User: The target is a type-4 uracil-DNA glycosylase from the Terrabacteria group: MSSEEMLREIAAEVSTCSKCDLCKGRTKAVPGEGSPQAKILFVGEGPGFHEDKQGRPFVGPSGQLLEELIKSIGLKRSDVFITNVVKCRPPENRDPLPAEINACNDYLERQIAILKPQVIVTLGRISMSKFFAGEKISVIHGRPRKKDGFICIPMFHPAAALRTESYKIALREDFKKIPLALAEAERLTAESSSKEAVAVAKAKKEEPPEQMSLF

The starting minibinder is: FSEEEDAEEYRKFGIDPSNPLEVLTKYTKKLLEMRESGEISDEEFEEKMERMFRYAQEVRKREEQ

Computed backbone of the complex, before any changes:
């Protein structure tokens, strides 16, 4: 099954999901959207009013700022994948509860496993806490960190920047880190492959002929 | 800063100047290598990064036409 087909299957599951009480208040679930081959995955908190109406992530005012930021580094929305920690709008846009996050988490884990992004950008405290336990976003925003299989960059949520110029400035500067993170992810992949090839070649060179049966 | 001058530099490194994602990823990697080796200064690195962002934005603008 292709990555595109597997992502569509997740989207279909999300659209009818009843794993937590958020399904009772949603108009449309919001699975996420973007390229099945995206190297960059953006993970926000959850749908707001406009997202809930349209079933699409980041389409309200904060979503327009996110798109502007993506364009500022020469990319477009269709180059990336955008989703949230929870896929249904919480009542009155409250923060999602831990039980709601836990119930919904499997969709995000499956999306990451299918996409295999080089870079994950977390937008806001809730999504940041999935990857950075006990850290403060005000301290670590814009700082790329190596994870197993990808680089993660925590950032302020665009909604916080709509009324606060200093957060908007921070987001614009932090977005410039994304190409650096992509380059580092490429380097780490190439380095691992090269080290593995050298180790295999060295092991073959040192093996007696009769140990071939150990393969 | 001339867009054609930037495109010629990307071509010099085997980078497709019509592909903004390729420019952003491969040219950034090249610039990091050049800074690490001392071939360019930190100031030159920052300048080339800013030119690259402007270049990619201009290519994307044409695609939206």

Where do they meet?

Model: The binder's second and third helices cover two target segments, around I73 and P179. Binder L21, L24, T25, T28, L32, M49 and F53 lie against a largely nonpolar patch of target I73, G74, L75, P179, L180 and L182. Binder Q57 and R60 hydrogen-bond to the target backbone, while E50, R60 and E64 form salt bridges with target K176, D79 and K71, respectively. All structures and outcomes here are computed, with no experiments behind them.

User: What does L24R/T28W do to the binder?

Model: It is expected to reduce affinity greatly. Binder L24 rests on target I73, G74 and L75, and T28 on target P179 and L180. The variant has no reliable placement, plausibly because a charge and a bulky ring fit this nonpolar surface badly.

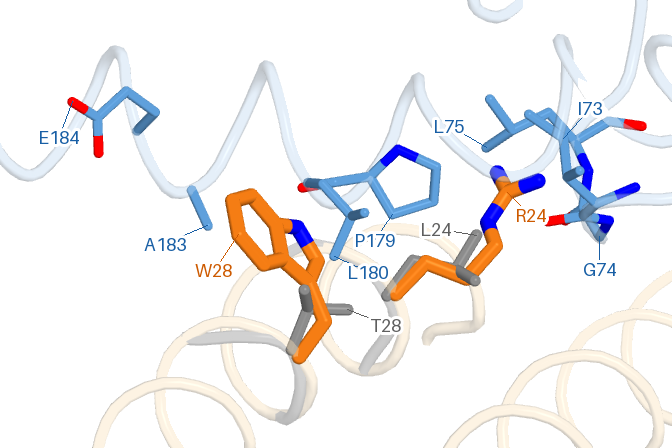
L24R/T28W is overlaid on the earlier pose near target L75 and L180, with old side chains gray, new ones orange and target residues blue. In every panel, a dashed line is a polar contact in that particular model; the text follows the consensus of the predictions, so the two can differ.

User: What about F1Y/D6A/F13M?

Model: It ranks higher and becomes the best design so far. These positions, in the binder's opening loop and first helix, make no lasting target contact before or after, so contacts don't explain the gain.

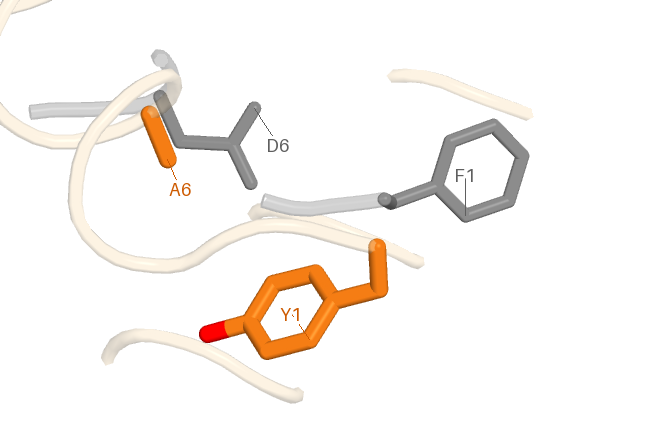
F1Y and D6A are shown, with no target residue near enough to draw.

User: And Q57F/E63A/E64D?

Model: The predicted effect is strongly negative. In the third helix, F57 touches target K71 and G74 but cannot make glutamine's hydrogen bond to the target S72 backbone. A63 loses the salt bridge that E63 now makes with target K76, although D64 picks that lysine up. The lost polar contacts may outweigh the new ones.

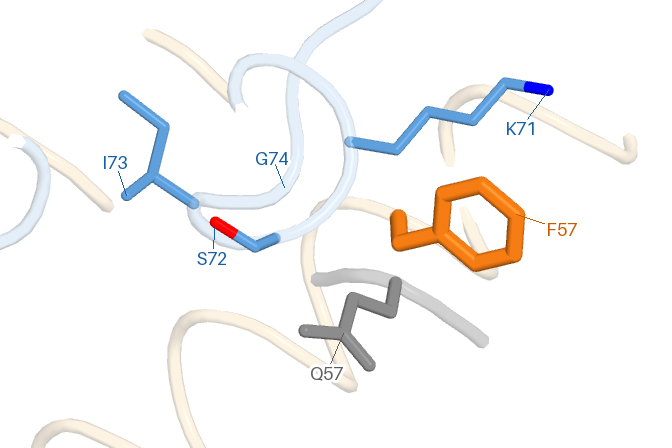
Q57F is shown beside target K71, S72 and G74.

User: How does K29E/E50L/R60P fare?

Model: It ranks far lower, with no dependable docking. Binder K29 only grazes target A183, but E50 and R60 supply the charges that pair with target K176 and D79. Both charges disappear, and proline may also distort the third helix.

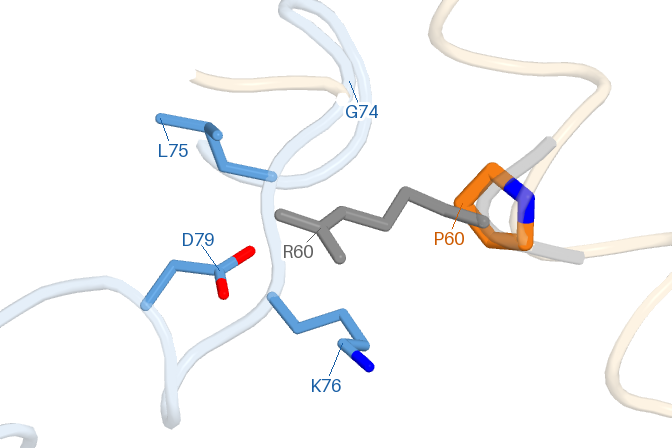
R60P is shown near target G74, K76 and D79.

User: What happens with F45W/M49K/F53L?

Model: It is a much poorer predicted binder, and its position is uncertain. Binder F45 and M49 now just brush target L180, while F53 lies against target I73, K176 and P179. A lysine beside a nonpolar patch could be costly, though these mutations cannot be separated.

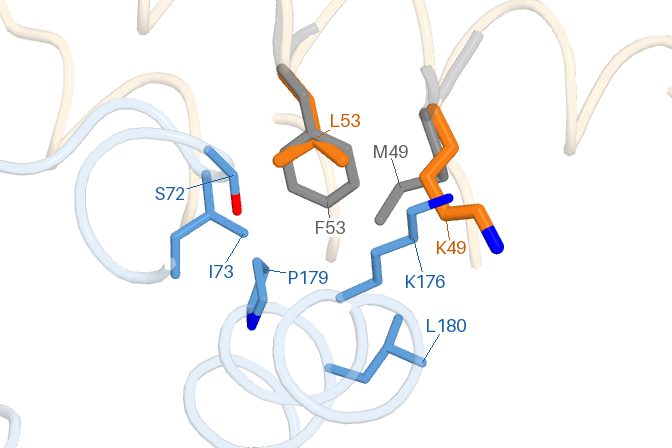
F53L and M49K are overlaid on the earlier pose near target I73, K176 and L180.

User: What about L32I/E50D?

Model: It ranks about the same and is not carried forward. Binder I32 still meets target L180, and D50 keeps the salt bridge to target K176. Preserving each side chain's chemistry appears sufficient here.

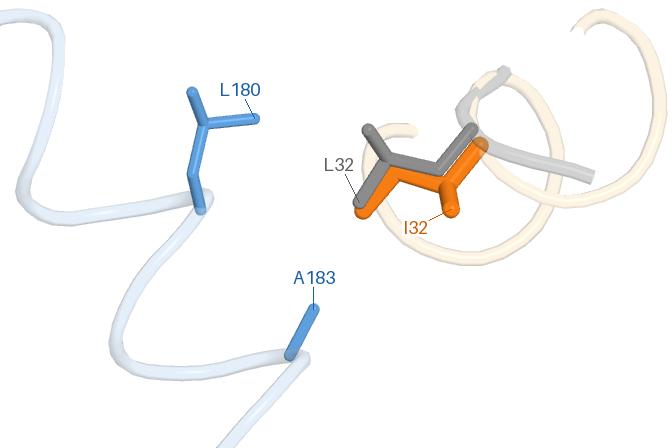
L32I is shown beside target L180 and A183.

User: And L24M/F53M/Q57L?

Model: It is predicted to diminish binding sharply. Binder M24 trades target G74 for P179, while T28 shifts from target P179 to A183. M53 keeps only target I73, and L57 touches target K71 instead of bonding to S72. That missing hydrogen bond is one possible cause, the rearranged packing another.

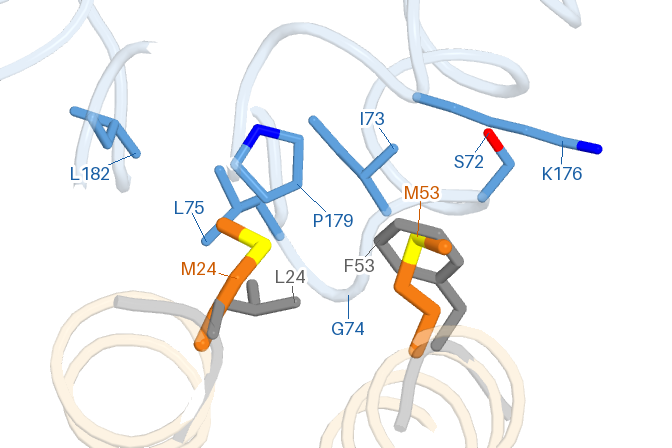
L24M and F53M are shown near target I73, L75 and P179.

User: What does T28L/M49G/F53D do?

Model: It ranks much lower, and no convincing complex emerges. L28 adds bulk where threonine meets target P179 and L180, G49 removes a side chain near L180, and D53 puts a charge where a ring covers target I73. Any of these could disrupt the nonpolar center.

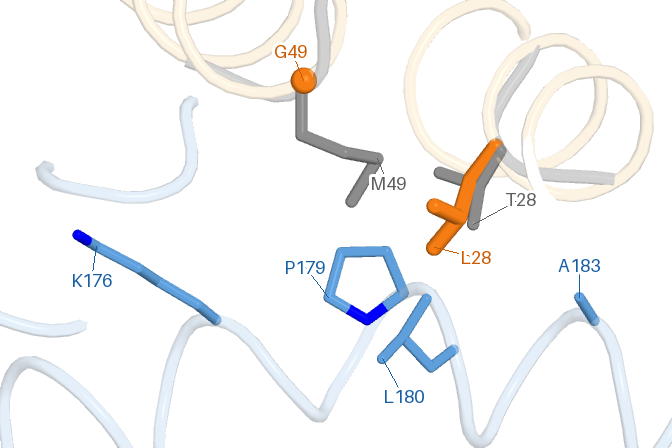
T28L and M49G are overlaid on the earlier pose near target P179 and L180.

User: How about K29V/Q57E?

Model: It is expected to reduce affinity substantially. Binder V29 sits more firmly on target A183 than lysine does, and T28 reaches it too. However, E57 only skims target K71 and G74. Glutamate resembles glutamine in shape but lacks its hydrogen-bond donor, which may explain the lost bond to target S72.

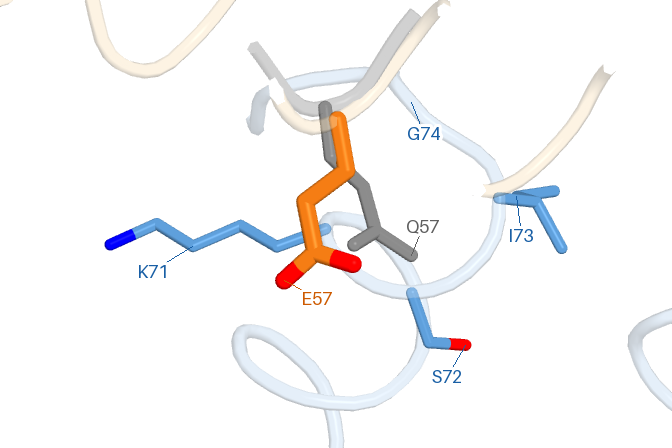
Q57E is shown near target K71, S72 and G74.

User: What comes of E8Y/Y10F/T25P?

Model: It is a better predicted binder and becomes the best design so far. In the second helix, P25 keeps threonine's contact with target L182 and adds E186. Binder L21 gains target D79, M52 gains target P179, and L24 moves from target I73 to P179. Proline often strains helices, but its nonpolar ring may suit this spot. Positions 8 and 10 have no persistent target contact, yet could contribute indirectly.

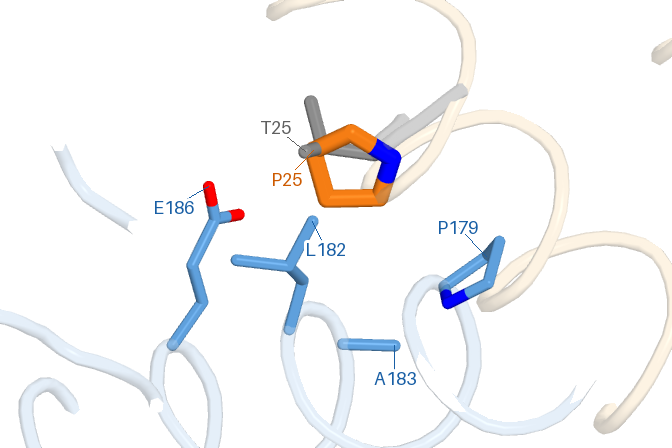
T25P is shown beside target L182 and E186.

User: And L24Y/E50D/E63F?

Model: The predicted effect is heavily negative, leaving no trustworthy pose. Since E50D is tolerated alongside L32I, suspicion falls on the others. Tyrosine may crowd leucine's place on target L75 and P179, and F63 cannot form a salt bridge with target K76.

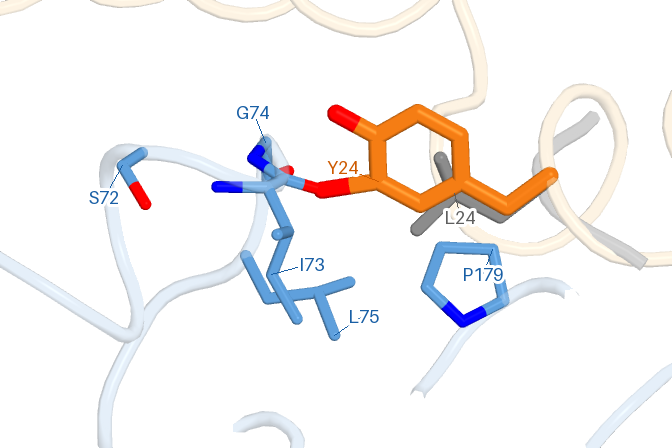
L24Y is shown near target I73, L75 and P179.

User: What about K29A/F53M?

Model: It is expected to enhance affinity, making it the best design so far. Binder A29, like lysine, only grazes target A183. M53 keeps target I73 and K176 but releases P179. Meanwhile, binder L21 gains a backbone hydrogen bond to target K39, M49 settles onto target L180, and R60 reaches target L75. Flexible methionine may let its neighbors seat better, but K29A could matter too, and F53M also occurs in the much poorer variant with L24M/Q57L.

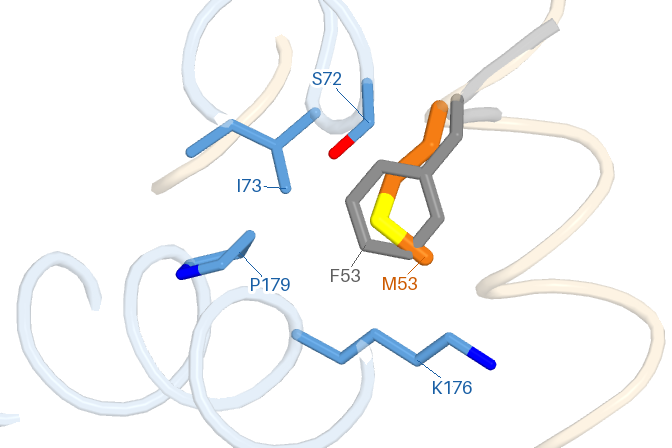
F53M is shown near target I73, K176 and P179.

User: How does P20V/F45H/E64D compare?

Model: It ranks far lower and cannot be placed with confidence. Binder P20 lightly touches target G74 and L75, and F45 target L180, so their contacts explain little. Shortening E64 may compromise its salt bridge with target K71.

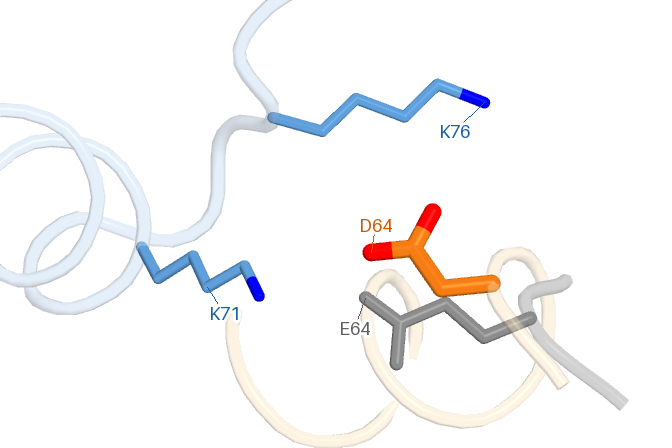
E64D is overlaid on the earlier pose near target K71 and K76.

User: What does L21N/L32W/M53Q do?

Model: It is predicted to diminish binding severely, with no clear docking position. Binder L21 covers target L75 and D79, L32 meets target L180, and M53 lies on target I73 and K176. Two polar amides and a much larger ring probably match these packing sites poorly.

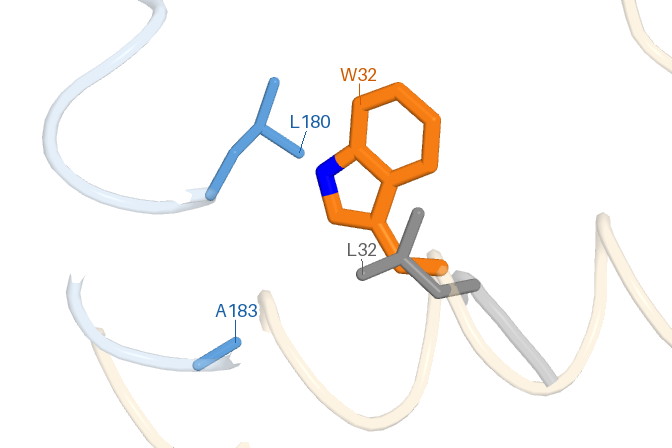
L32W is overlaid on the earlier pose near target L180 and A183.

User: And Q57M/R60P/E63V?

Model: It is a far poorer predicted binder. M57 touches target K71 and S72 without the hydrogen bond, while P60 and V63 give up the salt bridges to target D79 and K76. Binder L24 slips from target P179 to I73, and M49 and M52 lose target L180 and P179. This end of the third helix may help position the nonpolar center.

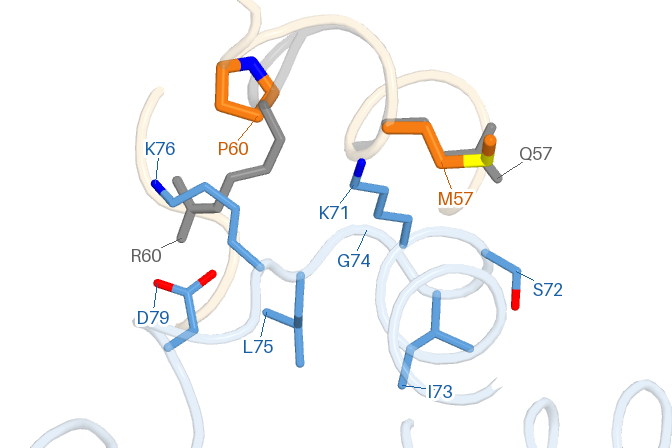
Q57M and R60P are shown near target S72, K76 and D79.

User: What happens with M49E/E63P/E64D?

Model: It ranks much lower, without a credible bound arrangement. E49 brings a charge to methionine's place on target L180. P63 removes the partner of target K76 and may fray the helix, while D64 shortens the reach toward target K71.

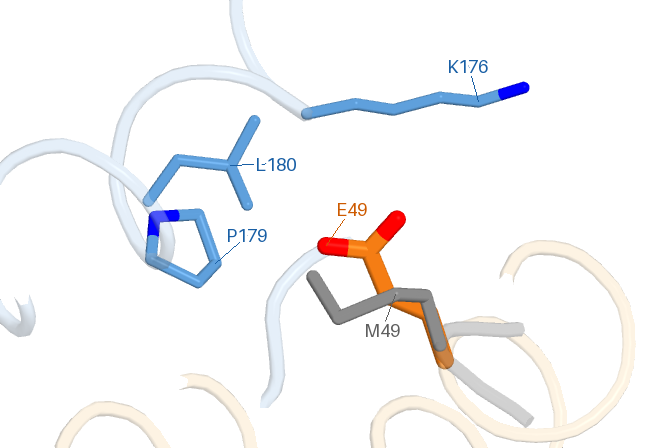
M49E is shown near target K176, P179 and L180.

User: How about P20V/A29Y?

Model: The predicted effect is strongly negative, and the pose is unresolved. Both original residues touch the target only lightly, so lost contacts hardly explain it. Tyrosine may crowd target A183, or binder P20 may help shape the second helix, since both variants carrying P20V fare badly.

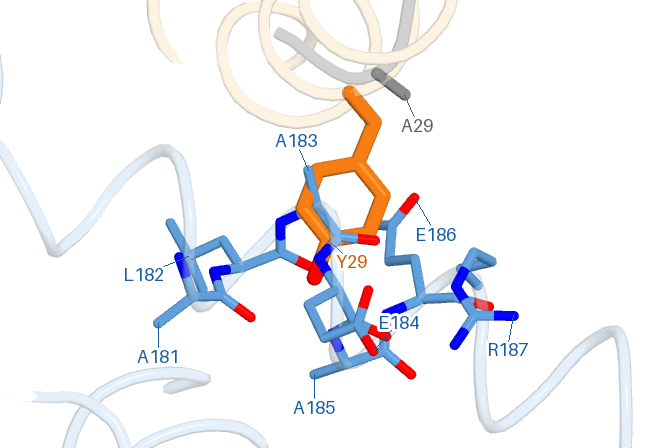
A29Y is overlaid on the earlier pose near target A183 and E186.

User: Which design is best overall?

Model: The one carrying F1Y/D6A/E8Y/Y10F/F13M/T25P/K29A/F53M ranks far above the start and has a confidently predicted interface: YSEEEAAYEFRKMGIDPSNPLEVLPKYTAKLLEMRESGEISDEEFEEKMERMMRYAQEVRKREEQ

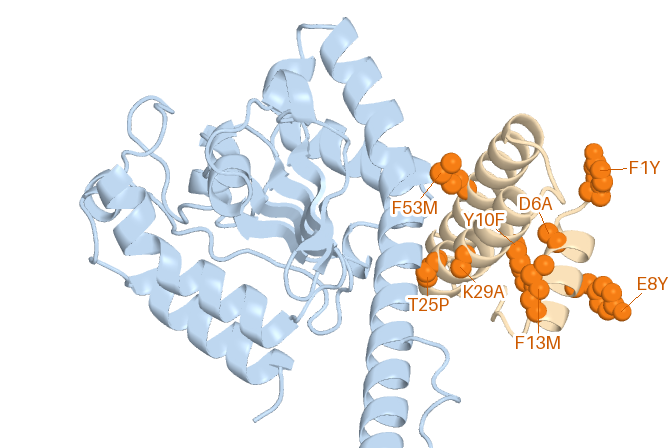
The final complex shows the target in pale blue, the binder in pale orange and side chains that differ from the start as orange spheres.

User: What does this target want from a binder?

Model: The predictions favor moderately sized nonpolar side chains over target I73, L75, P179 and L180: binder L21, L24, M49, M52 and M53, with leucine or isoleucine at 32. Compact P25, T28 and A56 complete that surface.

Around it, they favor binder Q57 for its hydrogen bond to the target S72 backbone, as every variant replacing it ranks far lower. They also favor complementary charges: an acid at 50 for target K176, R60 for target D79, E63 for target K76 and E64 for target K71.

They disfavor charged or amide side chains in the nonpolar center, large rings at binder 24, 28, 29 or 32, proline at 60 or 63, and valine at 20. Because the mutations all come in groups, each of these preferences remains an inference.